Engineer: The target is a cytosolic protein, possibly one domain of it: MAKRINNQSIVGDILNQIIKTNKLESGLNQVSVIDAWKNLMGNGVNNYTRSVSLRNNILYVELTSSVLREELSYGKDKIIKMINEELGKEVVKDVVLR

The starting minibinder is: SLSPEEQKHAEEMTSILRDAVEDKLAQGKDPVKVYEDGLRATRLIEDFVENGDEEAKDEAAEILRYFIFN

Modelled complex:
Amino acid sequence: MAKRINNQSIVGDILNQIIKTNKLESGLNQVSVIDAWKNLMGNGVNNYTRSVSLRNNILYVELTSSVLREELSYGKDKIIKMINEELGKEVVKDVVLR
Amino acid sequence: SLSPEEQKHAEEMTSILRDAVEDKLAQGKDPVKVYEDGLRATRLIEDFVENGDEEAKDEAAEILRYFIFN
Repeated sequence: MAKRINNQSIVGDILNQIIKTNKLESGLNQVSVIDAWKNLMGNGVNNYTRSVSLRNNILYVELTSSVLREELSYGKDKIIKMINEELGKEVVKDVVLR
Repeated sequence: SLSPEEQKHAEEMTSILRDAVEDKLAQGKDPVKVYEDGLRATRLIEDFVENGDEEAKDEAAEILRYFIFN
């Protein structure tokens, strides 16, 4: 007996299932984290951010300023909290500044 | 006078501070408070540059962190 299908509702459900697979969810988390960094940190940080990536729940941030690297190191817990709150889930467990 | 590394540090602090002040104004924060804190940090950086005052440098850094995280 076939399920009745509402096209928009079923497409949404299928996309959510795909997003929840290990590999697609990991890729979306990385894109989402990069966007969250850009939105939360402002120009004072983004102008000196060379790259942002997520691997094994560790946020890696490459900075072009040693001053900023030092100052952000005092706020790693705040960064974790800000990113995870923006995403609505606990994606980041630690921050590495390089 | 400051070493080349210390002078570069002060120049970087100044550049980051300028960008952070602009961020706060664009966010609609109280411009009087933003400019007061920014000027205070600028004077502290100048004290570091002129006198090697490490406490002034640390205080300026504290203001900068406040702009970054609040």

All structures and binding outcomes here are computed, not measured.

Rate E12D+T42S as a change to the binder's binding.

Analyst: Strongly beneficial, the prediction says, so it becomes the working design. Binder Glu12, on helix 1, hydrogen-bonds to target Ser65 and rests against Val67; the shorter Asp keeps only the Val67 contact. Binder position 42, on helix 2, makes no lasting contact either way. The contacts don't explain the gain.

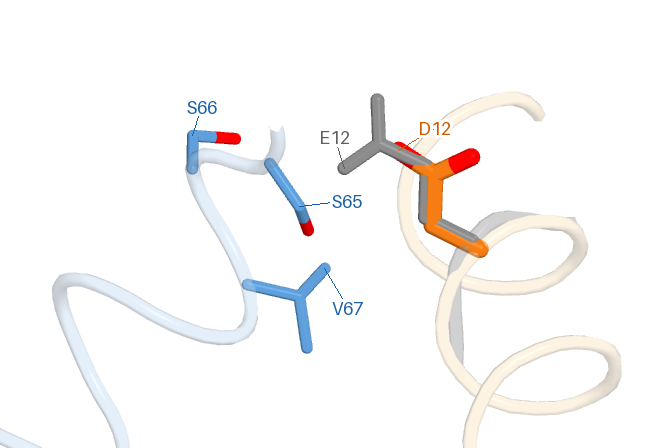
E12D near target Ser65, Ser66 and Val67, with the old side chain gray, the new one orange and target residues blue. Each close-up shows one of several predicted models, with close polar atoms joined by dashes; the discussion ignores those that don't recur across predictions.

Engineer: D12I+D19R+A20I: keep or toss, binding-wise?

Analyst: Toss; predicted binding worsens sharply, and the mutant has no reliable placement. On helix 1, binder Asp19 hydrogen-bonds to target Asn47 and Tyr48, while binder Ala20 grazes target Gly44. Arg reverses the charge and Ile20 adds bulk, so either could disturb that patch.

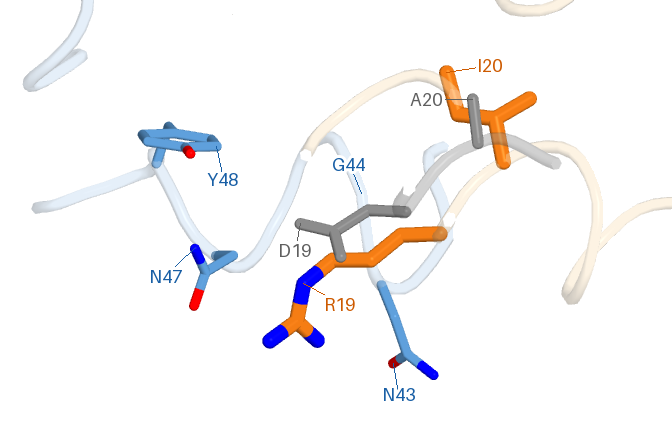
D19R and A20I near target Asn43, Gly44, Asn47 and Tyr48.

Engineer: Does S15G+G52A make this binder stickier?

Analyst: No, far less sticky in the prediction, with no dependable bound structure. Binder Ser15 only brushes target Tyr48, and binder Gly52 sits in a loop without stable target contact. Glycine allows backbone angles that alanine disfavors, so the loop may be strained, but neither replacement is isolated.

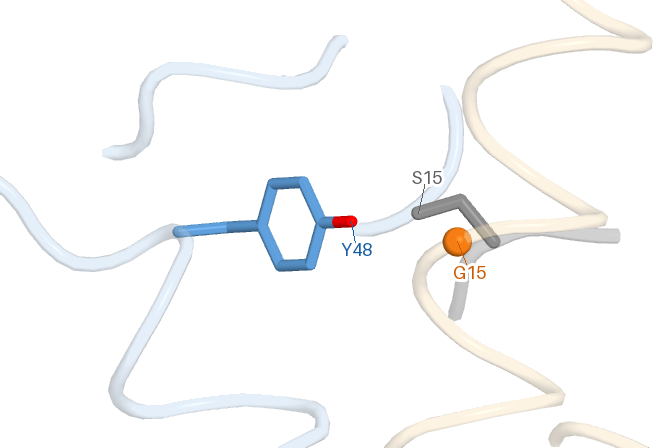
S15G beside target Tyr48.

Engineer: Does I16H+I68W+F69S cost us anything in binding?

Analyst: Yes, much of the predicted binding is lost. Binder Ile16 nestles against target Tyr48, Val67 and Leu68. On helix 3, binder Ile68 meets target Val45 and Leu72, and binder Phe69 covers target Leu72, Gly75, Lys78 and Ile79. The mutant's placement is uncertain; two polar replacements and a bulky Trp plausibly spoil this largely hydrophobic fit.

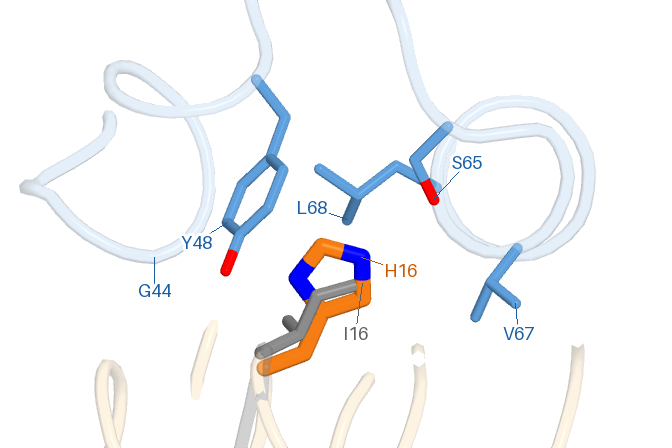
I16H, laid onto the earlier design's pose, near target Tyr48, Val67 and Leu68.

Engineer: I'm deciding whether to order D19N+D23N+F69N. Does it bind better or worse than the working design?

Analyst: Much worse, as modelled, with no settled binding mode. Binder Asp23 lies against target Gly42 and Asn43 and hydrogen-bonds to the backbone of Asn43 and Gly44. Neutral amides may accept hydrogen bonds less well at binder positions 19 and 23, while Asn69 gives up the aromatic ring.

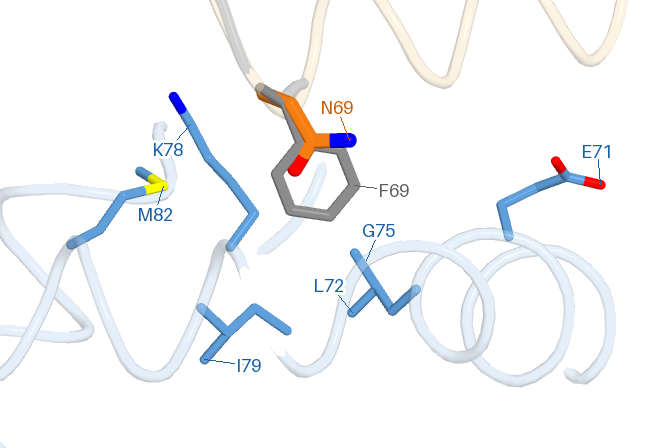
F69N, laid onto the earlier design's pose, near target Leu72, Gly75, Lys78 and Ile79.

Engineer: How would you rate D12N+D19S+R65K for binding?

Analyst: Very harmful, by the prediction, and the new contacts can't be trusted. Binder Arg65, on helix 3, forms a salt bridge with target Glu71 and leans on Tyr74. Lys keeps the charge but lacks the flat guanidinium group. Helix 1 also loses two acids, and Ser19 may not reach Asp's partners.

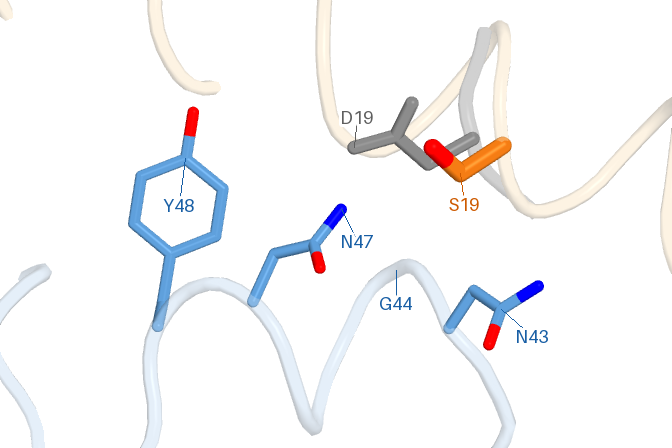
D19S near target Asn47 and Tyr48.

Engineer: S15R+D19L+F69Y: keep or toss?

Analyst: Toss; computed binding falls steeply, and no convincing complex emerges. The binder's Leu19 side chain cannot hydrogen-bond to target Asn47 or Tyr48. Binder Arg15 adds bulk and charge nearby, and Tyr69 may push a hydroxyl into nonpolar surroundings.

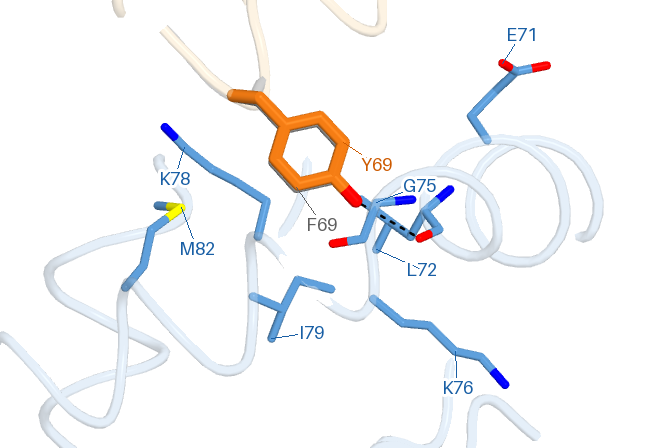
F69Y near target Leu72, Gly75, Lys78 and Ile79.

Engineer: Does I16V+D23E make it stickier?

Analyst: No, it's predicted to be much less sticky, and its position is unresolved. Both replacements preserve chemistry but change size by one carbon. Binder Val16 may fill less space against target Tyr48, Val67 and Leu68, and binder Glu23 may fit the target backbone less neatly.

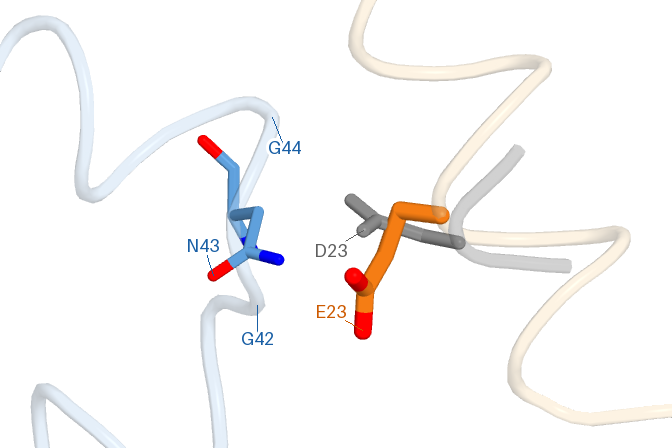
D23E near target Gly42, Asn43 and Gly44.

Engineer: Does H9D+A20T+A61L cost us any binding?

Analyst: No, it gains predicted binding and becomes the working design. On helix 1, binder Asp9 keeps histidine's contact with target Val67 and adds a hydrogen bond to Ser66. On helix 3, binder Leu61 presses against target Glu71, which Ala hardly reaches. Binder Thr20 still just grazes target Gly44.

Meanwhile, binder Asp12 gains a hydrogen bond to target Ser65, and binder Asp12, Met13 and Ile16 lose their packing against target Val67. Pairing two carboxylates with serine hydroxyls may help, though no single replacement can take the credit.

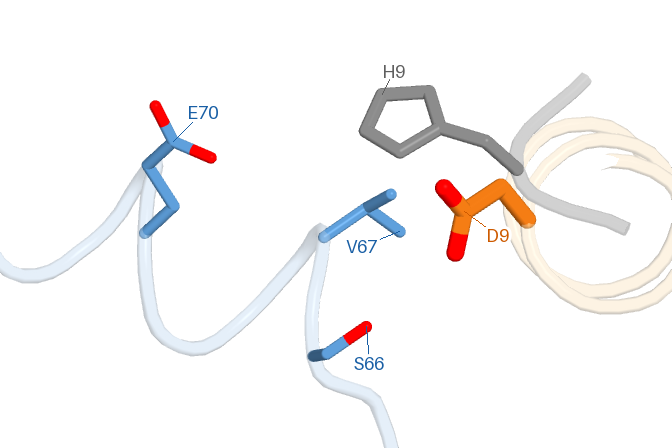
H9D near target Ser66, Val67 and Glu70.

Engineer: Suppose I order D12T+I16V+R65I. Better or worse than the working design?

Analyst: Worse; expected binding drops heavily, leaving no trustworthy pose. Binder Ile65 cannot form the salt bridge to target Glu71. Binder Thr12 and Val16 may also weaken the contacts with target Ser65 and Tyr48, respectively.

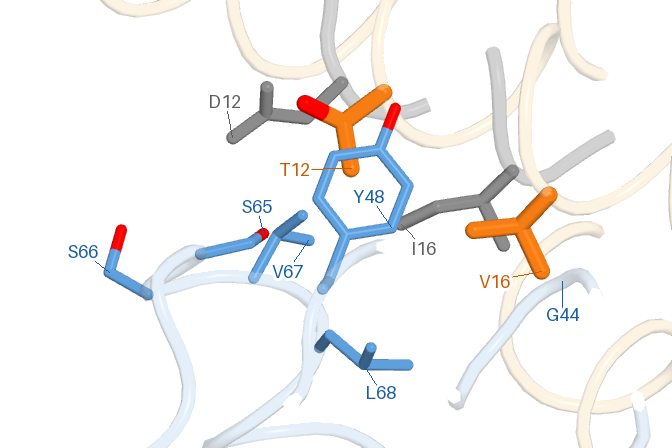
I16V and D12T near target Tyr48, Ser65, Val67 and Leu68.

Engineer: Rate D19K+D23E+L61T for binding.

Analyst: Severely harmful, as computed. Binder Lys19 touches target Asn43 and Gly44 but loses Asp's hydrogen bonds to Asn47 and Tyr48. Binder Glu23 keeps the backbone bond to target Asn43 but not Gly44, and binder Asp9 loses its bond to target Ser66. New hydrogen bonds, including binder Thr61 to target Glu71, apparently don't compensate.

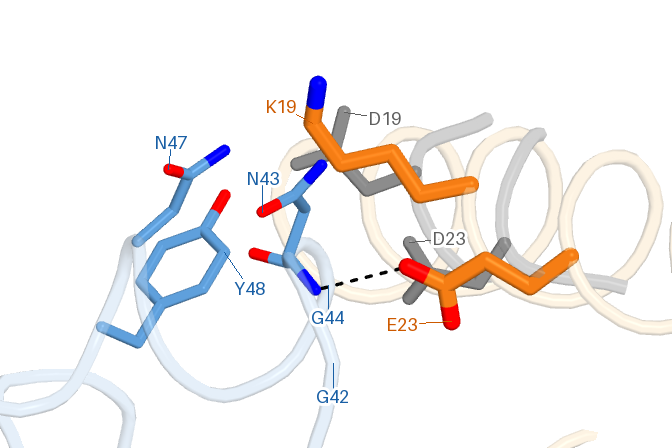
D23E and D19K near target Asn43, Gly44, Asn47 and Tyr48.

Engineer: S15W+D19N: keep or toss?

Analyst: Toss; modelled binding is far weaker. Binder Trp15 lies against target Tyr48, as Ser does in the working design. Binder Asn19 still bonds to target Asn47 and now touches Asn43 and Gly44, but target Tyr48 switches its hydrogen bond to binder Asp12. The lost charge or the bulky Trp could be responsible.

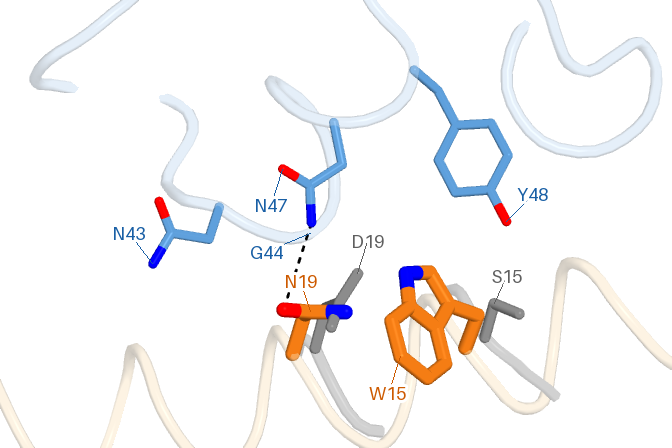
D19N and S15W near target Asn43, Gly44, Asn47 and Tyr48.

Engineer: Is the binder stickier with L61Y+R65I?

Analyst: No, far less sticky by prediction, with no clear docking position. Binder Leu61 and Arg65 both engage target Glu71. Ile removes that acid's positive partner, and Tyr may crowd the same spot.

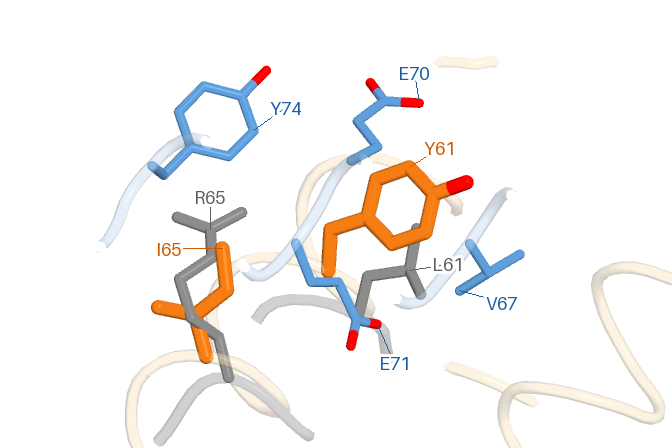
L61Y and R65I near target Glu71 and Tyr74.

Engineer: Is there a binding cost to D23T+R65N+I68F?

Analyst: Yes, a large predicted loss. Binder Thr23 loses Asp's hold on the target backbone. Binder Asn65 trades the salt bridge for a hydrogen bond to the backbone of target Gly75. Binder Phe68 reaches target Met41 and Leu72 as well as Val45, but binder Ser15 and Ile16 come away from target Tyr48, and binder Asp58 nears the like-charged target Glu70. Extra hydrophobic contact seemingly can't offset all that.

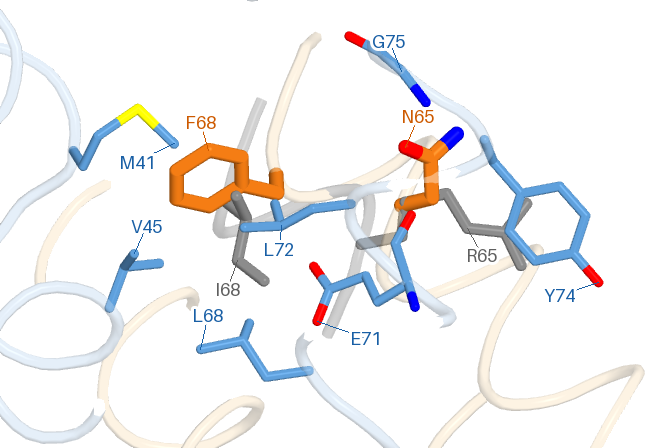
I68F and R65N near target Met41, Val45, Glu71, Leu72 and Gly75.

Engineer: I'm considering ordering S15G+E54L+F67L. Does it bind better or worse?

Analyst: Better; predicted binding improves, and this mutant is now the working design. Binder Gly15 only skims target Tyr48, and binder positions 54 and 67, on helix 3, have no persistent target contact before or after. Binder Lys8 gains a hydrogen bond to the backbone of target Thr64, while binder Asp19 exchanges its bond to target Tyr48 for contact with Asn43.

These shifts don't clearly explain the gain. The earlier loss with S15G may reflect G52A or the different surrounding sequence.

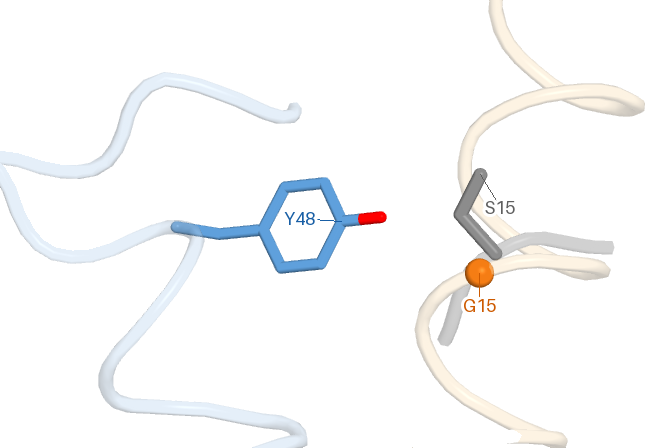
S15G next to target Tyr48.

Engineer: How does D12L+I16M rate?

Analyst: Very harmful to predicted binding, with no credible pose. Binder Leu12 cannot make Asp's hydrogen bond to target Ser65, and the flexible binder Met16 may fit target Tyr48 and Leu68 less snugly than Ile.

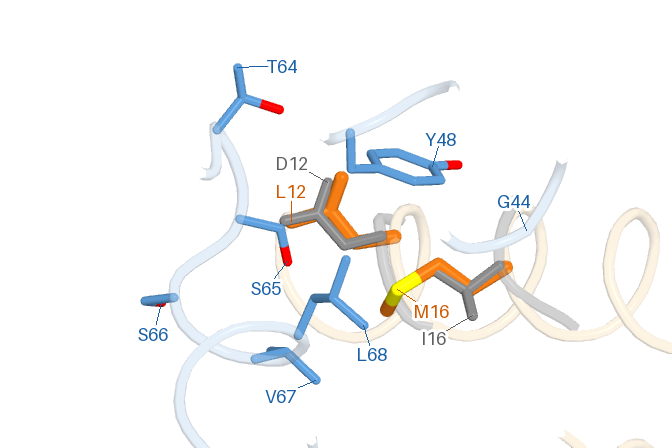
I16M and D12L near target Tyr48, Ser65 and Leu68.

Engineer: I16H+F69S: keep or toss?

Analyst: Toss; computed binding worsens greatly, and the placement is unreliable. The binder loses hydrophobic side chains facing target Tyr48 and Leu68 on one side and Leu72 and Ile79 on the other. Binder Ile68 is unchanged here, so this pair does harm even without I68W.

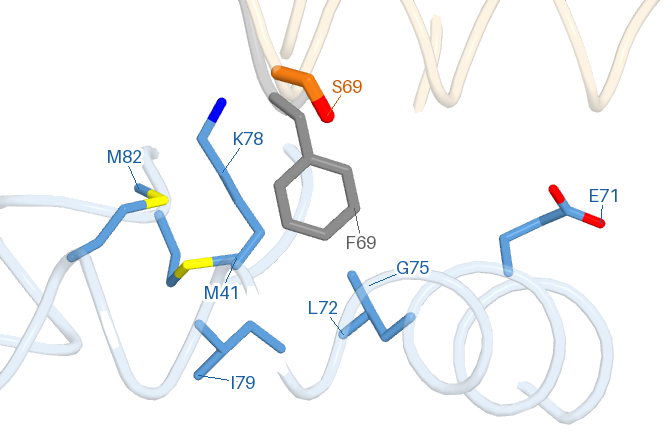
F69S, laid onto the earlier design's pose, near target Leu72, Gly75, Lys78 and Ile79.

Engineer: Does K8H+R65P make it stickier?

Analyst: No, much less sticky as modelled, with no well-defined complex. Binder Pro65 removes the charge that pairs with target Glu71 and probably distorts helix 3. Binder His8, on helix 1, may also fall short of target Thr64.

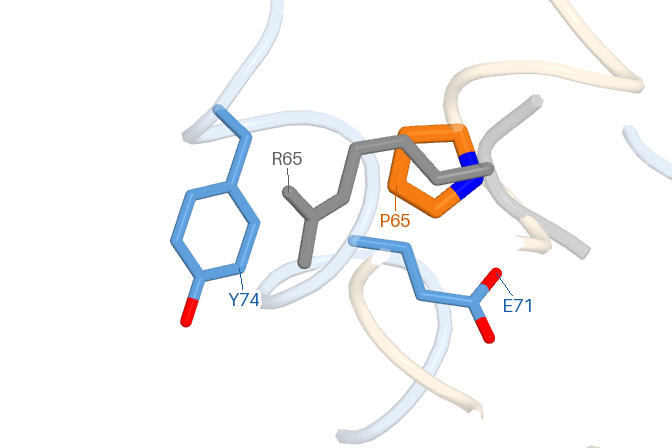
R65P near target Glu71 and Tyr74.

Engineer: Which design is best overall?

Analyst: The one carrying H9D+E12D+S15G+A20T+T42S+E54L+A61L+F67L, which has a confidently modelled interface and far better predicted binding than the start: SLSPEEQKDAEDMTGILRDTVEDKLAQGKDPVKVYEDGLRASRLIEDFVENGDLEAKDEALEILRYLIFN

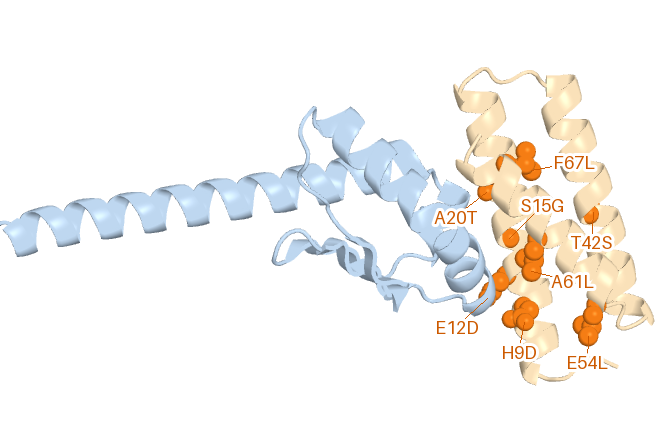
The final complex, with the target pale blue, the binder pale orange and side chains that differ from the start as orange spheres.

Engineer: What does this target want from a binder?

Analyst: Along binder helix 1, the predictions favor short, acidic hydrogen-bond acceptors: Asp9 for target Ser66, Asp12 for target Ser65, Asp19 for target Asn47, and Asp23 for the target backbone at Asn43 and Gly44. Binder Lys8 adds a bond to the backbone of target Thr64.

They also favor hydrophobic binder residues: Ile16 against target Tyr48 and Leu68, Ile68 against target Val45, and Phe69 across target Leu72, Gly75, Lys78 and Ile79. Binder Arg65 supplies the positive charge for target Glu71, with binder Leu61 alongside.

They disfavor removing the acids at binder positions 12, 19 and 23, lengthening Asp23, making positions 16 and 69 polar, or replacing Arg65. Even conservative swaps appear in large losses. Every mutant combines replacements, however, so each position's preference remains an inference.